Substitutions in a minibinder against a phage ABA sandwich domain-containing protein

The target is a phage ABA sandwich domain-containing protein from Bacillaceae.

Target sequence: MNNRQIDQLVAEKVMGWRLKNMSAGNYWVGEHDGLEGDWTLKQLWKPSERIDHAWEVVEKLHMTVTPQCGAPEEMNCHAEVDNQPFGNYYEAFAKTAPLAICLAALKTVGVEVKQ

Starting binder sequence: MSAAERDRLNRRGKRAMARVIREEGAEGIEEFAERLIEENSRGLSASDLAPLRWMFRFAARKLKRKYLREVARRR

Predicted starting complex, target first:
């Protein structure tokens, strides 16, 4: 699974957004920060690569993100969603914070990224 | 070792650690984590072993902190 596929799954499954085809291209449409109507071109929203985009996911899921000083490169950042005791706990390690955030977020909706 | 295999080992290891903490307390959990690393490291390359070690040590520290907070809260 590549980063474009990760970005699409996060938009659709985690953020609950849908694609809308318009003359200027395909847009992610849905609720941002409790507000409908903010649209983002599909190819421009990249939570797997950009921390400012990934932070929308962090805020929606109330995630904790922790750099791992001294860790092997593939464990460089840890992200988690802790809904215990009434919900589940999800976590992921990755090379970067945006990627760790996306991987942990996808686990909350039953998506496991293979690689 | 794939990331999926590592995730499965982590879940199993965390369950084993949580059981040890419930039955025996948290004092020996770092040593238990080292035993888990040893048991699951056979045949692994150095590049596969380092993430496994990090993962189990991280899990042990996190579970120990959680247990100690719960004990302190009950007082």
């Amino acid at each position: 699974m590549n980063n474009r596929q990760i970005d699409q799954l996060v938009a659709e499954k985690v953020m609950g957004w849908r694609l809308k085809n318009m003359s200027a291209g395909n847009y992610w449409v849905g609720e941002h920060d409790g507000l409908e109507g903010d649209w983002t071109l599909k190819q421009l929203w990249k939570p797997s690569e950009r921390i400012d985009h990934a932070w929308e996911v962090v805020e929606k899921l109330h995630m904790t993100v922790t750099p791992q000083c001294g860790a092997p490169e593939e464990m460089n950042c840890h992200a988690e969603v802790d809904n215990q005791p009434f919900g589940n706990y999800y976590e992921a390690f990755a090379k970067t914070a945006p990627l760790a955030i996306c991987l942990a977020a996808l686990k909350t909706v039953g998506v496991e990224v293979k690689q | 070792m794939s990331a999926a295999e590592r995730d499965r080992l982590n879940r199993r290891g965390k369950r084993a650690m949580a059981r040890v903490i419930r039955e025996e307390g948290a004092e020996g959990i770092e040593e238990f984590a080292e035993r888990l690393i040893e048991e699951n490291s056979r045949g692994l390359s150095a590049s596969d072993l380092a993430p496994l070690r990090w993962m189990f040590r991280f899990a042990a520290r996190k579970l120990k902190r959680k247990y100690l907070r719960e004990v302190a809260r009950r007082r």

All structures are computed, and each effect on binding is inferred from a prediction model's rating of the interface, not measured.

The first variant carries N10R in helix 1 of the binder, and predicted affinity falls sharply. In the starting design, N10 forms a hydrogen bond with target E91. Arginine could in principle pair with that glutamate, but the variant cannot be placed reliably on the target, which suggests that the longer side chain fits poorly here.

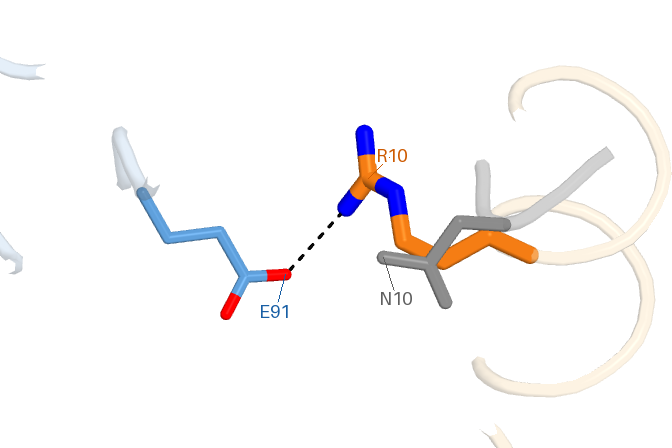
N10R beside target E91, with the old side chain in gray, the new one in orange and the target's residues in blue. These views use one predicted model apiece and draw its polar contacts as dashes; only those that persist from model to model count as bonds in the text.

K62F, in helix 3, ranks far lower than the starting design. The lysine forms a salt bridge with target E80 and lies against target Y89. With phenylalanine the binding mode is uncertain, perhaps because the ring offers no polar partner to the E80 carboxylate.

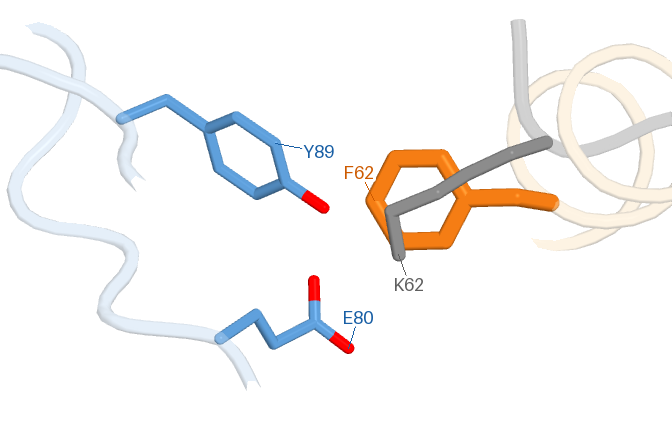
K62F with target E80 and Y89.

The helix 1 pair D7I and N10M is markedly inferior by the score. Hydrophobic side chains can reproduce neither the salt bridge from D7 to target K107 nor the hydrogen bond from N10 to target E91. No dependable complex is predicted, and the cost cannot be divided between the substitutions.

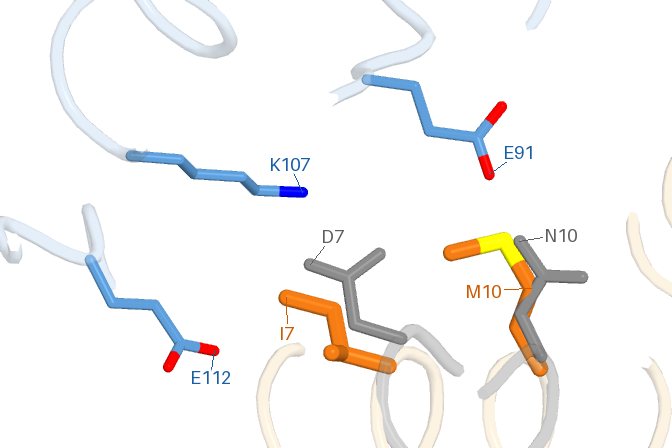
D7I and N10M, overlaid on the earlier design's pose, with target E91, K107 and E112.

Combining D7R with A50L lowers predicted affinity steeply. Binder D7 pairs with target K107 but also lies near the like-charged target E112, while A50 in helix 3 only grazes target P72. The variant's placement is unresolved. Repulsion between the arginine and K107 is a plausible cause, although the bulkier leucine may contribute.

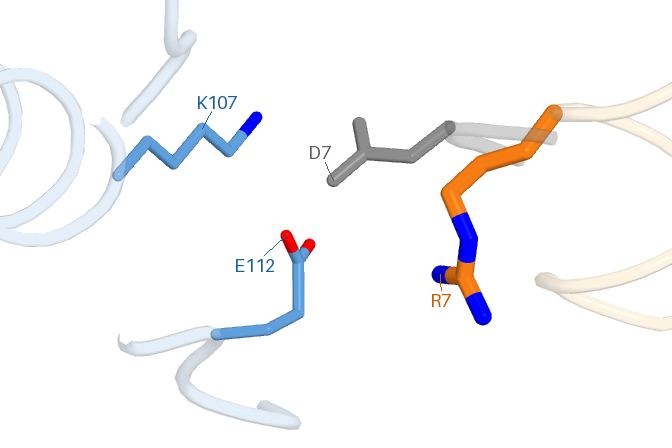
D7R with target K107 and E112.

With D7E and W54Y, predicted affinity is essentially unchanged, and the starting design remains the running best. E7 keeps the salt bridge to target K107 and stays near E112. In helix 3, W54 hydrogen-bonds to target Q68 and rests against Q68, G70, A71, P72, M75 and F93, and tyrosine retains all of this except the G70 contact. The bond from binder N10 to target E91 and the contacts of binder P51 with target E74 and M75 also disappear, without an evident net cost.

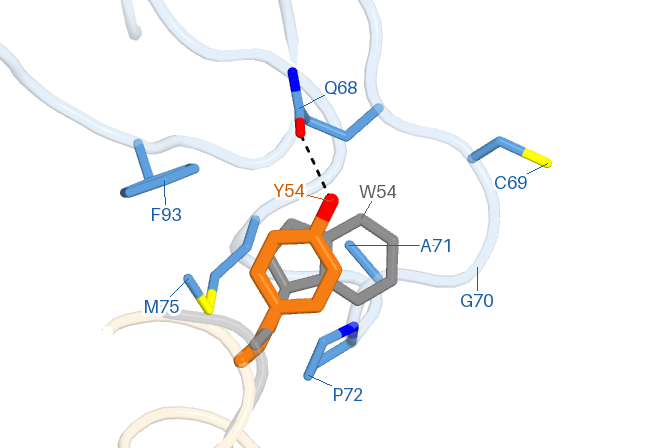
W54Y with target Q68, C69, G70, A71, P72, M75 and F93.

A variant bearing P51K and M55W in helix 3 ranks lower. P51 sits against target loop residues P72, E74 and M75, whereas binder M55 makes only marginal contact with M75. The new contacts cannot be assigned with confidence, but a long lysine, a large indole or both may be hard to accommodate beside this loop.

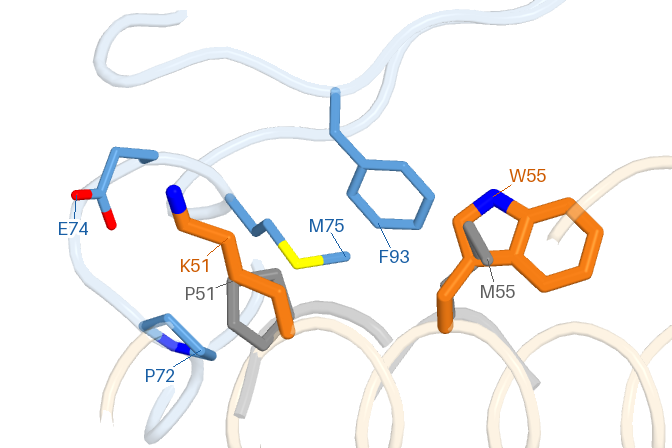
P51K and M55W with target P72, E74, M75 and F93.

A4S, near the start of helix 1, raises predicted affinity and becomes the running best. Alanine scarcely reaches target E112, while serine hydrogen-bonds to it. Binder A3 also gains contact with target Q115, and binder A50 with target P72. The added hydroxyl probably helps secure this end of the helix to the target's C-terminal loop.

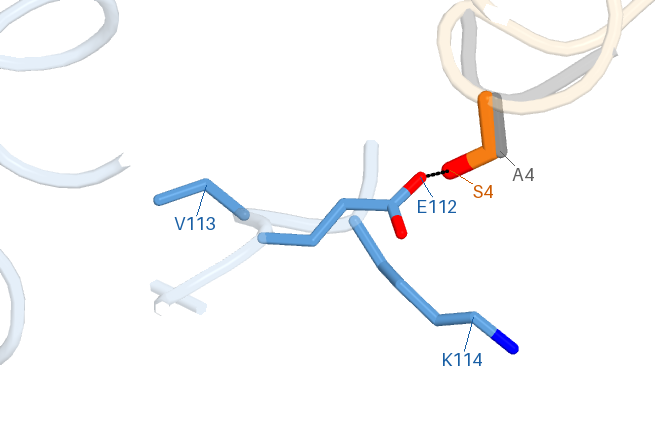
A4S with target E112, V113 and K114.

F58L, in helix 3, is far inferior to the running best by the score. The phenyl ring lies against target Q68 and the strand residues H78 and F93, and the leucine variant has no well-defined binding mode. Hydrophobicity alone appears insufficient where a flat ring meets these side chains.

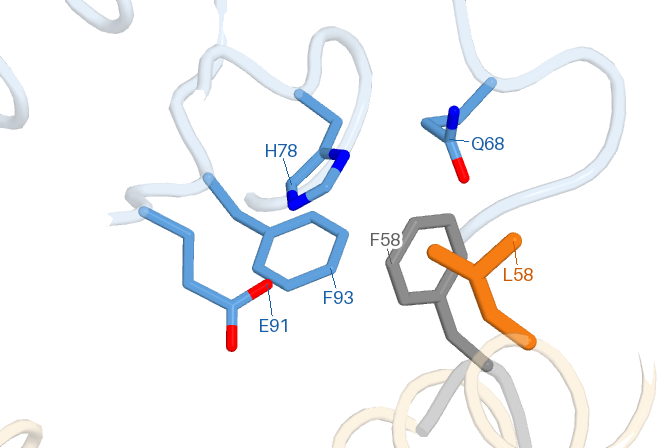
F58L with target Q68, H78, E91 and F93.

When S4N is paired with N10A, predicted affinity falls. N4 loses the serine's hydrogen bond to target E112 and merely brushes V113 and K114, and A10 gives up the bond to target E91. Binder M55 gains contact with target M75 and F93, while binder A50 leaves P72. The missing hydrogen bonds may explain the decline, but neither substitution is isolated.

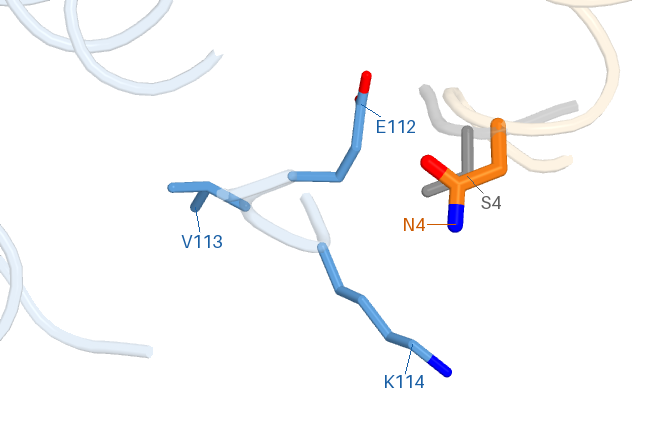
S4N with target E112, V113 and K114.

R11E together with A18I, both in helix 1, ranks higher, and the pair is carried forward. Neither position has a stable target contact beforehand. Afterwards I18 still has none and E11 lies near the like-charged target E91, so their own contacts do not explain the gain. The benefit may be indirect, since among other shifts binder R8 now forms a salt bridge with target E112 and binder D7 is no longer close to that carboxylate.

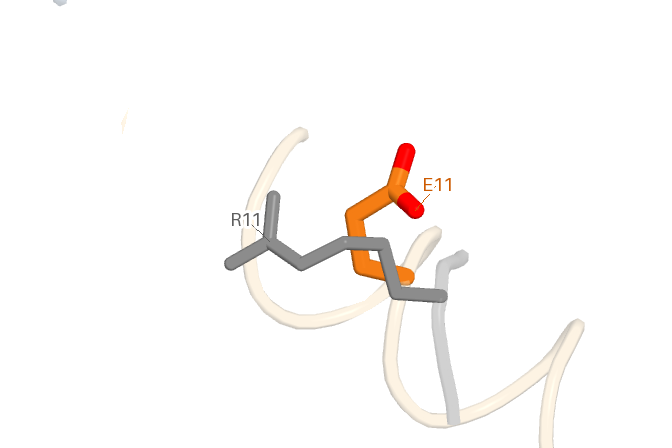
R11E, with no target residue near enough to be drawn.

W54Y alone, made in this new running best, causes a large fall in predicted affinity. Tyrosine again keeps the hydrogen bond to target Q68 and most of the packing but loses G70, and binder A50 loses target P72. The larger indole may cover this loop better. Because the same substitution was tolerated alongside D7E in the starting design, its cost seems to depend on the surrounding sequence.

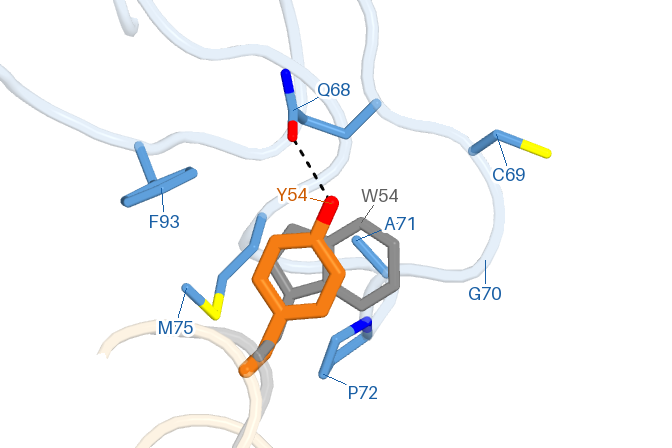
W54Y beside target Q68 through P72, M75 and F93.

The combination of N10R and P51Y ranks far lower. It replaces both the asparagine bonded to target E91 and the compact proline against target P72, E74 and M75, and yields no trustworthy arrangement of the two chains. N10R was already very costly alone, so the result says little about tyrosine at position 51.

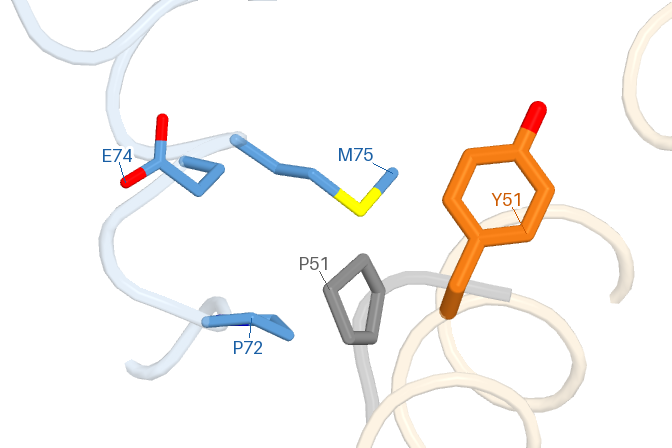
P51Y with target P72, E74 and M75.

R8A with W54Y is greatly inferior by the score. Alanine abolishes the salt bridge from position 8 to target E112, Y54 lacks the contact with target G70, and binder A50 separates from target P72. W54Y alone produces a large fall in this background, leaving the value of the R8 salt bridge undetermined.

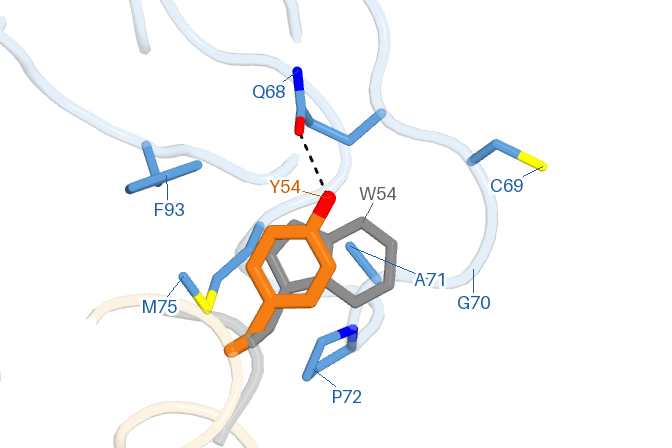
W54Y in the variant that also carries R8A, with target Q68 through P72, M75 and F93.

Introducing G13F in helix 1 and E70D in helix 3 lowers predicted affinity. Neither position engages the target consistently before or after. Elsewhere, the binder loses the links from R8 to target E112, N10 to E91 and P51 to P72, while its R6 meets target M75 and its M55 meets F93. This pattern suggests an indirect shift in how the helices sit on the target.

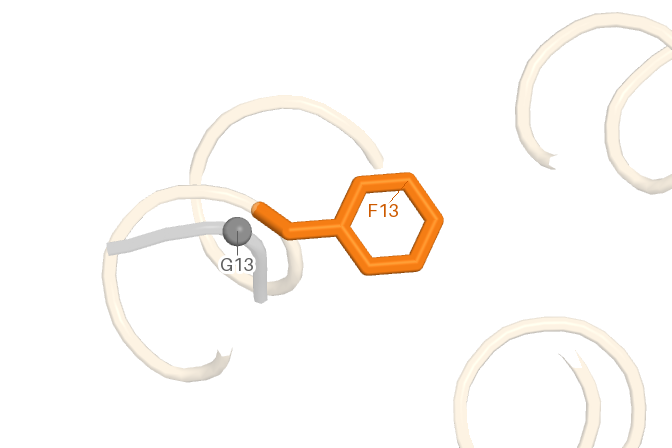
G13F, with no target residue within drawing range.

With S4T and K62N, predicted affinity rises substantially, and the variant becomes the running best. Going into this variant, S4 hydrogen-bonds to the backbone of target V113, whereas T4 bonds to the backbone of Q115. N62 exchanges the lysine's salt bridge to target E80 for a hydrogen bond and gives up contact with Y89. Binder K14 now lies against target Y89 and E91, and binder I18 against target G87, although A50 loses P72. The shorter residue at 62 may let helix 1 settle closer while still satisfying E80, but the gain belongs to the pair.

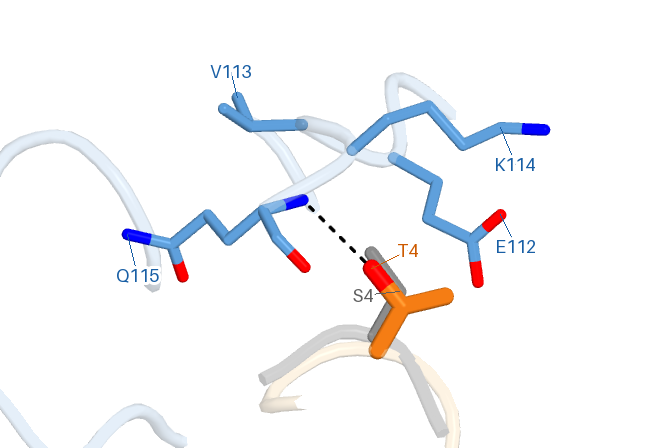
S4T with target E112, V113, K114 and Q115.

F58W ranks far below the running best. The phenylalanine's contacts with target Q68, H78 and F93 give way to a complex too uncertain to interpret. Together with the leucine result, this suggests that the site selects for the size and shape of a phenyl ring.

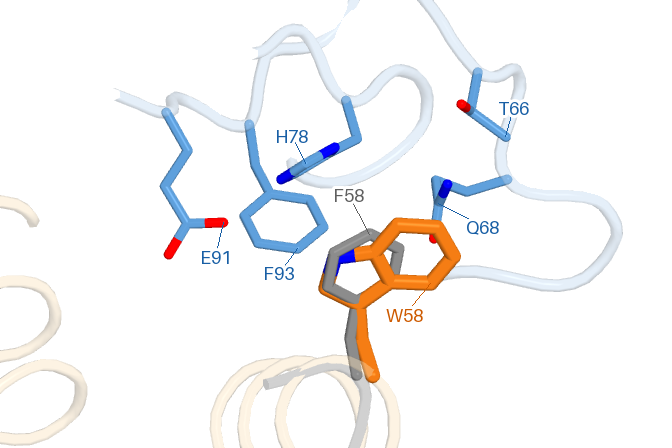
F58W with target T66, Q68, H78, E91 and F93.

For R8W combined with E70A, predicted affinity drops sharply. Tryptophan cannot maintain the salt bridge from R8 to target E112, and binder E70 has only a glancing contact with target F86 to lose. The lost charge pair is a plausible cause, but the binder's position is undetermined and E70A may share responsibility.

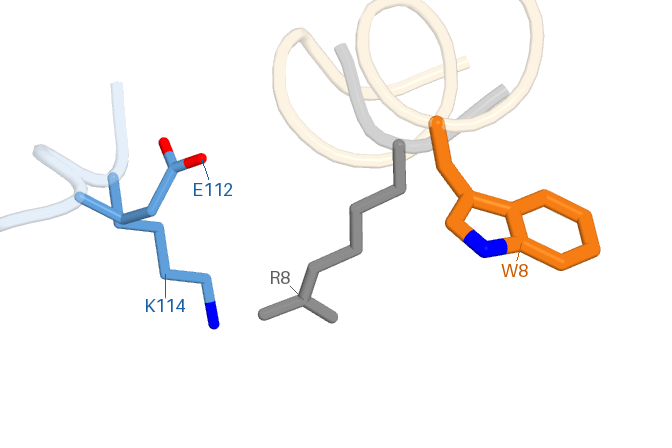
R8W with target E112 and K114.

The best design overall is the variant that introduced S4T and K62N. It differs from the start by A4T, R11E, A18I and K62N, ranks far higher, and has a confidently predicted interface.

Final binder sequence: MSATERDRLNERGKRAMIRVIREEGAEGIEEFAERLIEENSRGLSASDLAPLRWMFRFAARNLKRKYLREVARRR

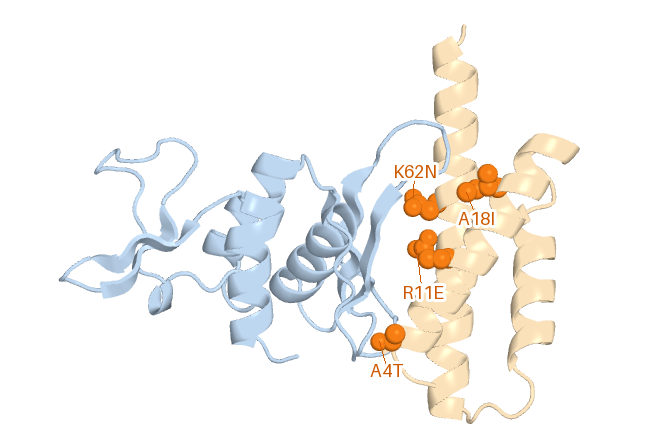
The final complex, with the target in pale blue, the binder in pale orange and the side chains that differ from the start as orange spheres.

The predictions favor a closely fitted hydrophobic patch on binder helix 3, with proline at 51 against the target loop around P72, tryptophan at 54 reaching from target Q68 to M75 and F93, and phenylalanine at 58 against target H78 and F93. Position 62 appears to need a polar partner for target E80, which asparagine supplies in the best design. Nearby, binder I18, I21, L63 and Y67 surround target F86, binder K66 forms salt bridges with target E80 and D82, and binder R69 pairs with D82, although these contacts are not tested individually.

On helix 1, the predictions favor mainly polar side chains: a small hydroxyl residue at 4 for the target's C-terminal loop, an acid at 7 for target K107, arginine at 8 for target E112, and asparagine at 10, accompanied by the unvaried K14, for target E91. The evidence at 7 and 8 comes only from paired substitutions. The predictions most clearly disfavor arginine at 10, phenylalanine at 62, leucine or tryptophan at 58 and, in the improved background, tyrosine at 54.